Target, a DUF2283 domain-containing protein: MSEYVDKLDERVSILKEALVKKNDNPDYDFDEVKAVDMLIKFIIYFHEDEENKVDGLYIYMDDDGLIVNAEYFVKENDDITIISLNDEQLELIVELFTDVFTVNVE

Starting minibinder, 63 residues: GYTVRVRRERVGNLEFVFVDADVVGESFEEQAEYVREVLRQVFRLRRRYPDAAFLVVIRIRQA

The two are predicted to dock like this:
């Protein structure tokens, strides 16, 4: 846990240097990033009973069509609360939505 | 129905494709059908720009 905080600090330092170089030279080739990927985020809004309160699900899907994570959110005025789903809750989301969000690419 | 907005950006050697879609349907089945249409467009774009990073946001609301 703390080992990964140190690693993050190291990565942030590299990104700060890249930002400075990019600001000085718009053609700066940022080769510190090895790979990029695709992330698909679904935002599903639940029916809300009160004004200024919105809740729903963030569902994350990879480019293979697999649901890899889900979060419950509540937005109340300017505040947002996000709660990660546990394994049992995630399994429910996967069962409910996998067929709904599946696209046959053949 | 649904709408799909696509924006491409380049930062140095990195290419980004941002896809922002809104889906509105009266029933779960109608919403699901629109989502599938949006996803077909997304995966067509993915094949067109295979080296780009994709960030796709699909918002789903009941009519």

The site centred on the target's strand from Met38 to Tyr45, with Val36 and Asp37 leading into it and Met61 and Asp63 nearby. It also took in a helical patch (Leu96, Phe97, Val100, Phe101) and the tail running to Glu106. All structures and outcomes below are a structural model's predictions, plausible but never measured.

## Mutant 1: positions 16 and 32

The substitutions p.Phe16Tyr/p.Ala32Gly changed the binder's second strand and its helix. The starting design had no reliable placement on the target, so the old residues had no assignable contacts. The mutant outperformed it in silico and became the incumbent, the design on which further substitutions were made. Gly32 grazed target Val100 and Tyr16 made no lasting contact, which left the gain unexplained.

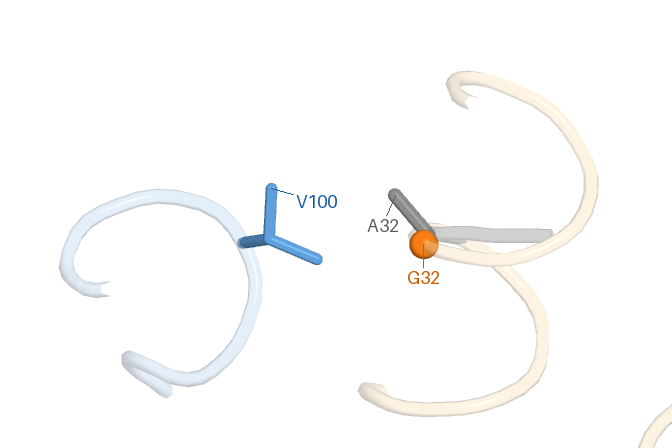
The p.Ala32Gly substitution near target Val100, with the old side chain in gray, the new in orange and the target in blue. Only one of the repeated predictions is pictured each time, with dashes for its possible hydrogen bonds; a bond that most other predictions lack is treated as absent in the text.

## Mutant 2: position 53

At the start of the binder's third strand, p.Ala53Tyr enlarged an alanine that rested against target Val36. Predicted performance was essentially unchanged, and the incumbent stayed. Tyr53 also lay against Val36, while binder Phe54 lost its backbone hydrogen bond to target Asp37, possibly cancelling any benefit from the ring.

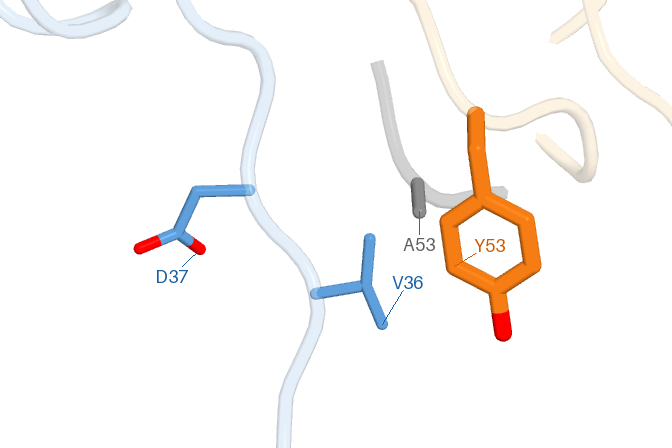
The p.Ala53Tyr substitution beside target Val36 and Asp37.

## Mutant 3: position 46

In the helix, p.Arg46Lys replaced an arginine that formed salt bridges with target Asp37 and Asp63 and leaned on Met38. The mutant ran level with the incumbent in silico and was not kept. Lys46 held no steady contact, and the backbone bond from binder Phe54 to target Asp37 disappeared. The salt bridges apparently contributed little overall.

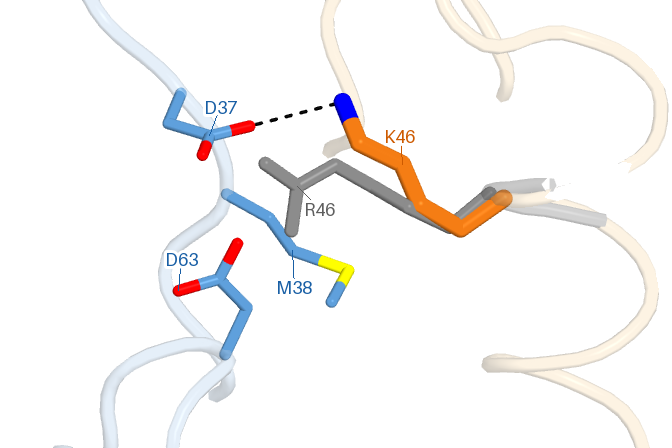
Target Asp37, Met38 and Asp63 around p.Arg46Lys.

## Mutant 4: position 59

Binder Arg59, which lay across target Ile43 and Tyr45 from the third strand, was changed by p.Arg59Leu. This was expected to hurt badly. The model could no longer place the binder with confidence. A short, branched leucine may have lacked the reach to cover those side chains.

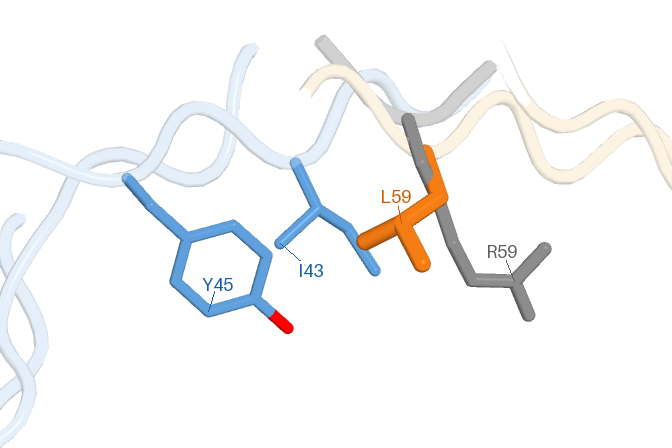
The p.Arg59Leu substitution with target Ile43 and Tyr45.

## Mutant 5: helix and strand end

This mutant combined p.Phe28Leu/p.Arg36Glu/p.Arg61Pro/p.Gln62Phe. In the helix, Phe28 had touched target Leu96, Phe97 and Val100, while Arg36 hydrogen-bonded to the target's Val100 backbone and met Val103. In the third strand, Arg61 contacted target Tyr45 and Gln62 hydrogen-bonded to target His47. The combination underperformed in silico and gave no dependable pose. Proline suits strands poorly and glutamate cannot donate arginine's hydrogen bond, but no single cause was isolated.

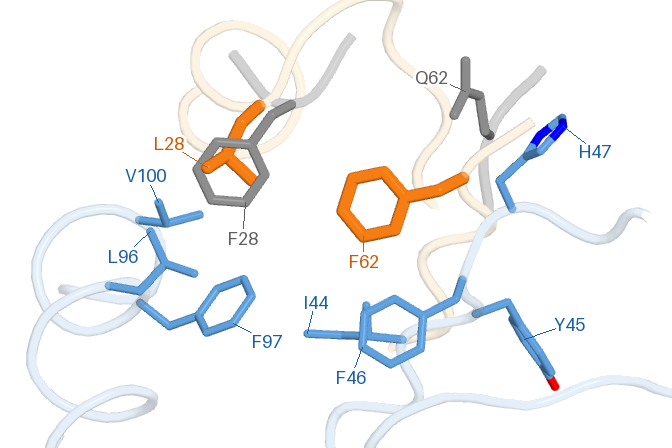
The p.Phe28Leu/p.Gln62Phe substitutions with target residues including His47, Leu96, Phe97 and Val100.

## Mutant 6: position 58

The p.Ile58Tyr substitution altered a third-strand residue whose backbone paired with target Lys41 and Ile43 and whose side chain met Phe42. It underperformed severely in silico, leaving the binder's position uncertain. Tyrosine was probably too bulky for the space beside target Phe42, and isoleucine's branched shape is well suited to a strand.

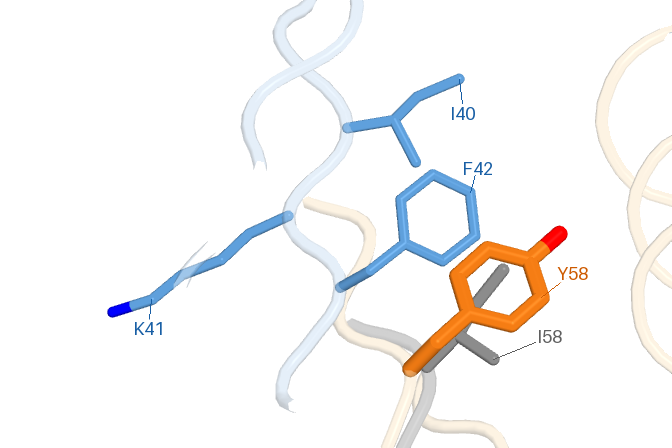
Target Ile40, Lys41 and Phe42 around p.Ile58Tyr.

## Mutant 7: position 43

With p.Phe43Tyr, a hydroxyl was added to a ring on the binder's helix that sat against target Met38 and Val105. The change was expected to help, and this mutant became the incumbent. Tyr43 kept those contacts and also reached target Val103, suggesting that the longer side chain covered the hydrophobic tail more fully.

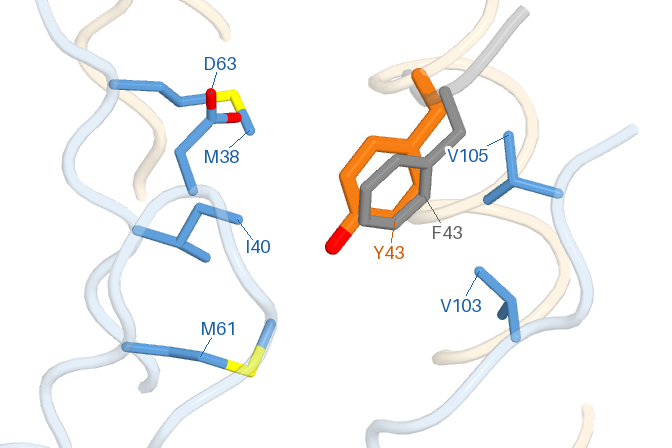
The p.Phe43Tyr substitution amid target residues including Met38, Val103 and Val105.

## Mutant 8: position 53 again

Next, p.Ala53Tyr was tried in the Tyr43 background, where Ala53 only brushed target Val36 and Asp37. The mutant outperformed the incumbent in silico and replaced it. Tyr53 settled against both target residues, although binder Leu39 lost contact with target Met61. The ring may have been useful here because alanine left a gap, whereas in the earlier background it had already reached the target's Val36.

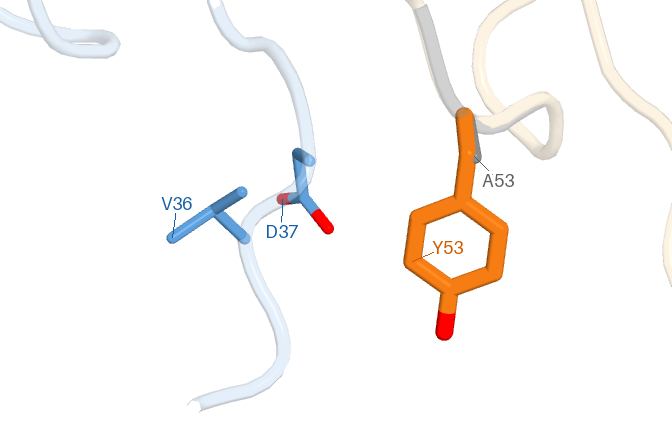
The p.Ala53Tyr substitution by target Val36 and Asp37, with the old binder overlaid on the new pose.

## Mutant 9: position 47 and the third strand

The substitutions were p.Arg47Glu/p.Phe54Val/p.Val57Trp/p.Arg59His. Arg47 had grazed target Val105, and Phe54 had covered target Met38 while pairing with the Asp37 and Leu39 backbones. Val57 and Arg59 both touched target Ile43, the arginine also meeting Tyr45. In silico, the set underperformed.

His59 gained a hydrogen bond to target Tyr45, Trp57 stayed on target Ile43, and some new packing appeared elsewhere. However, Glu47 held no contact, Val54 lacked the bond to target Asp37, and binder Tyr43 left target Val103. Those losses may have outweighed the gains.

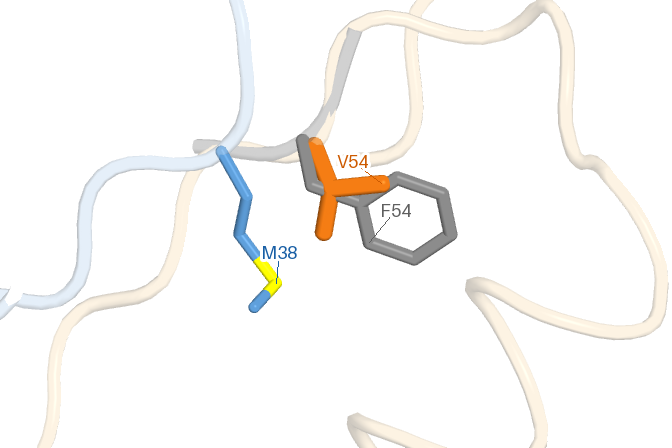
The p.Phe54Val substitution at target Met38, with the old binder overlaid on the new pose.

## Mutant 10: positions 35 and 46

Both p.Val35Ala/p.Arg46Lys lay in the helix, where Val35 touched target Phe101 and Arg46 bridged to target Asp37 and Asp63. The pair was expected to hurt greatly. Ala35 still reached Phe101, but Lys46 disengaged, and binder Tyr53 and Phe54 lost their contacts with target Asp37. Since the lysine alone had been neutral earlier, the reduced hydrophobic bulk at position 35 was the likelier cause, though the background had changed.

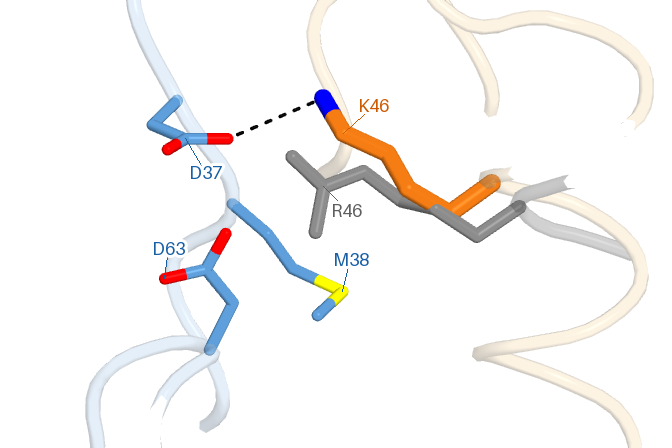
The p.Arg46Lys substitution facing target Asp37, Met38 and Asp63.

## Mutant 11: positions 9 and 60

In p.Glu9Tyr/p.Ile60Trp, the first-strand Glu9 had no regular target partner, whereas third-strand Ile60 nestled against target Phe42 and Ile44 and paired with the Ile43 and Tyr45 backbones. The mutant underperformed by a wide margin in silico. No reliable complex emerged, perhaps because tryptophan crowded the paired strands apart.

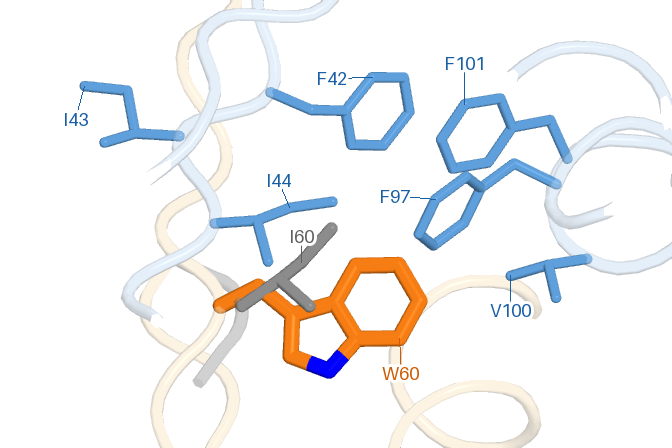
The p.Ile60Trp substitution among target residues including Phe42, Ile44 and Phe101.

## Mutant 12: positions 7 and 60

The pair p.Arg7Trp/p.Ile60Tyr changed the same isoleucine along with Arg7, another first-strand residue without a steady target contact. It was expected to hurt severely, and the pose again became uncertain. Both results were consistent with limited room at binder position 60, although neither aromatic residue was tested alone.

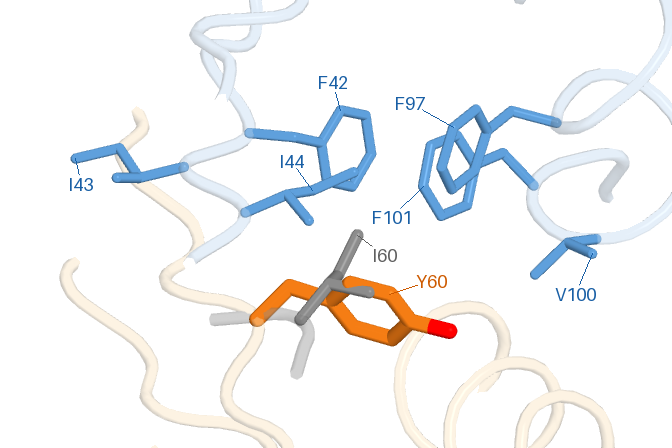
The p.Ile60Tyr substitution among target residues including Phe42, Ile44 and Phe97.

## Mutant 13: positions 36 and 59

With p.Arg36Met/p.Arg59Met, methionines replaced the arginine bonded to the target's Val100 backbone and the one lying over target Ile43 and Tyr45. The mutant heavily underperformed in silico and could not be placed confidently. Methionine retains a flexible chain but lacks the charged, hydrogen-bonding tip, which may have mattered at either position.

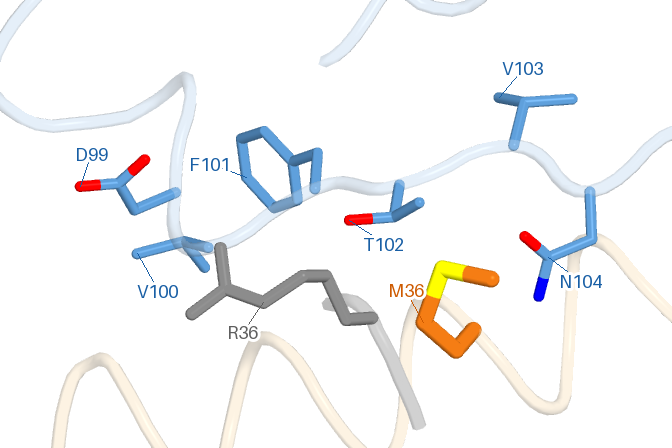
The p.Arg36Met substitution beside the target stretch from Asp99 to Asn104.

## Mutant 14: positions 14, 31, 46 and 52

This mutant carried p.Leu14Glu/p.Gln31Arg/p.Arg46Lys/p.Ala52Thr. Leu14 in the second strand and Gln31 in the helix had no stable target contacts, Arg46 held its salt bridges, and loop residue Ala52 skimmed target Asp37. Together the substitutions were expected to help, and all were carried forward.

Glu14 and Arg31 stayed out of contact, while Lys46 and Thr52 only brushed target Asp37. Binder Leu39 regained target Met61, but the contacts did not clearly explain the improvement or single out one substitution.

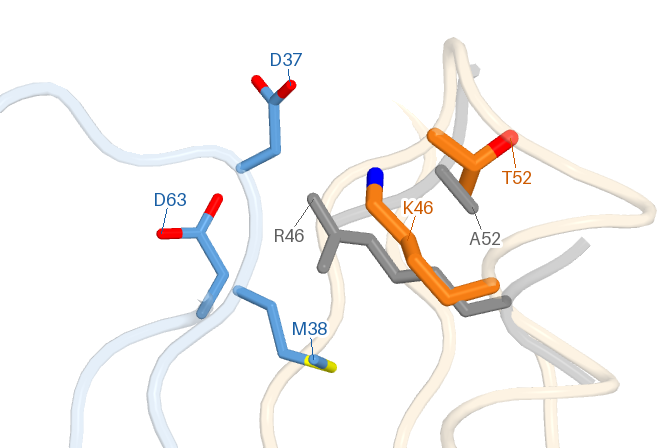
The p.Arg46Lys/p.Ala52Thr substitutions near target Asp37, Met38 and Asp63.

## Mutant 15: positions 26, 35, 43 and 55

The set p.Glu26Lys/p.Val35Ala/p.Tyr43Arg/p.Leu55Asp changed a noncontacting loop residue, Glu26, and several interface residues. Val35 had met target Phe42 and Phe101, Tyr43 had covered target Met38, Val103 and Val105, and third-strand Leu55 had touched target Leu39. The mutant underperformed drastically in silico, with no trustworthy pose. Trading hydrophobic bulk for smaller or charged groups probably suited this nonpolar surface poorly.

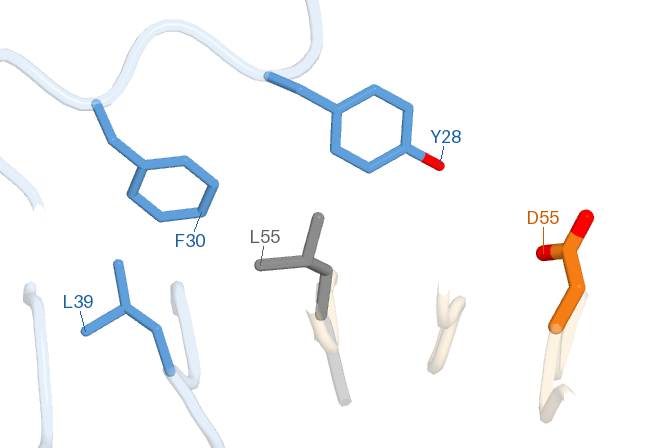
The p.Leu55Asp substitution near target Tyr28, Phe30 and Leu39, with the mutant overlaid on the earlier pose.

## Mutant 16: positions 20 and 61

The substitutions p.Asp20His/p.Arg61Met replaced a second-strand aspartate with no steady target contact and an arginine resting on target Tyr45. They were expected to hurt considerably. His20 remained disengaged and Met61 still met Tyr45, but binder Arg59 lost its contact with that ring. This modest change hardly accounted for so large a drop.

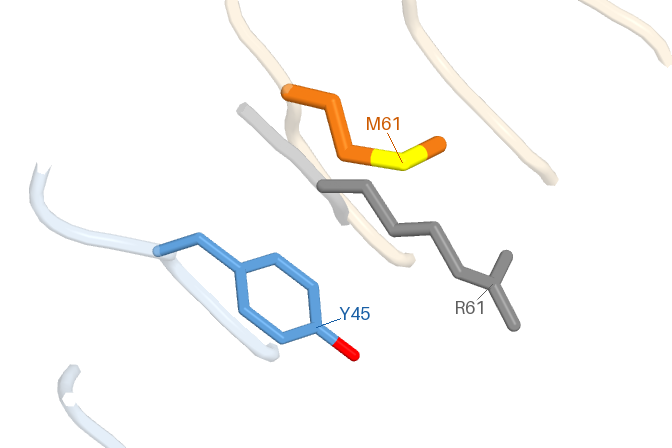
The p.Arg61Met substitution against target Tyr45.

## Mutant 17: positions 41, 43, 46 and 55

Before p.Gln41Glu/p.Tyr43Arg/p.Lys46Arg/p.Leu55Asn, helix residue Gln41 had no target partner, Tyr43 spanned target Met38 and the tail valines, Lys46 grazed target Asp37, and Leu55 met target Leu39. In silico, the mutant underperformed sharply.

The binder shifted. Arg43 touched target Val103 and bonded to its backbone but left Met38 and Val105, while Arg46 reached target Met38 without salt bridges. Asn55 scarcely met target Leu39, and binder Arg40 lost target Val103. Reduced hydrophobic coverage was again a plausible cause.

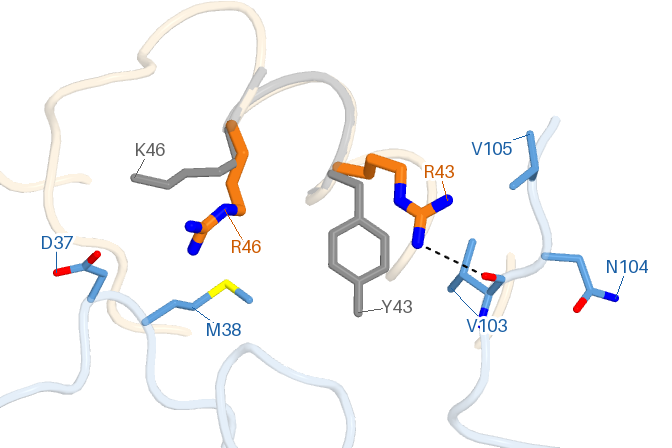
The p.Tyr43Arg/p.Lys46Arg substitutions near target Asp37, Met38 and Val103 to Val105, with the old binder overlaid on the new pose.

## Mutant 18: positions 39 and 47

In the helix, p.Leu39Tyr/p.Arg47Lys replaced a leucine surrounded by target Phe42, Met61, Phe101 and Val103, and an arginine bonded to the target's Glu106 backbone. The pair was expected to hurt a great deal, and the model found no convincing placement. Tyrosine may have overfilled the hydrophobic hollow, though the shorter lysine could also have contributed.

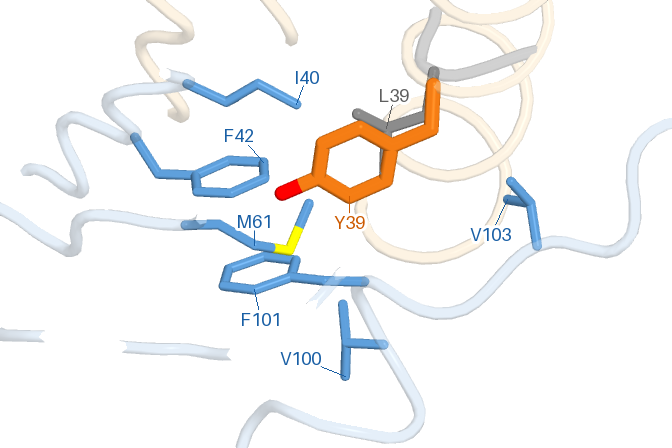
The p.Leu39Tyr substitution among target residues including Phe42, Met61, Phe101 and Val103, with the mutant overlaid on the earlier pose.

## The best design and what the target favored

Mutant 14 was the best overall and far outperformed the start in silico, with a confidently modelled interface. It had accumulated p.Leu14Glu/p.Phe16Tyr/p.Gln31Arg/p.Ala32Gly/p.Phe43Tyr/p.Arg46Lys/p.Ala52Thr/p.Ala53Tyr.

Final sequence: GYTVRVRRERVGNEEYVFVDADVVGESFEERGEYVREVLRQVYRLKRRYPDTYFLVVIRIRQA

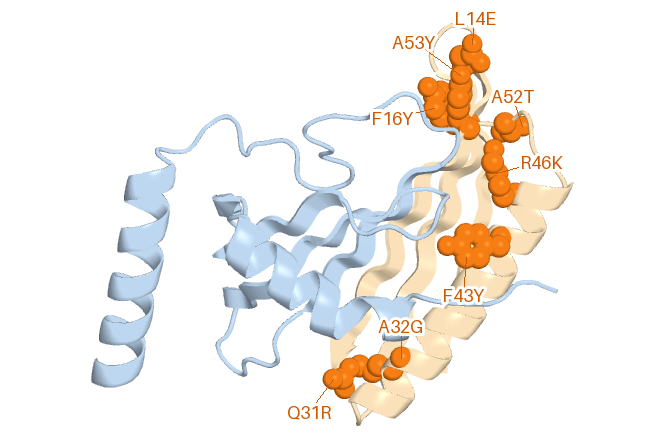
The final complex, with the target in pale blue, the binder in pale orange and side chains that differ from the start as orange spheres.

The predictions favored a binder that paired a strand with the target's Asp37 to Tyr45 stretch through the backbones of Phe54, Val56, Ile58 and Ile60. That strand did best with hydrophobic side chains at positions 54 to 58, isoleucine at 58 and 60, and arginines at 59 and 61 over target Tyr45. Tyrosine at binder position 53 helped only once Tyr43 was present.

On the binder's helix, they favored nonpolar Phe28, Val35 and Leu39 against the target's phenylalanine-rich patch, Arg36 reaching the target's Val100 backbone, and Tyr43 across target Met38, Val103 and Val105. Salt bridges from binder position 46 appeared dispensable. The predictions argued against tyrosine at 58 and leucine at 59. From combined substitutions only, they also disfavored large aromatics at 39 or 60, alanine at 35, arginine at 43, polar residues at 55, and loss of the arginines at 36 and 61.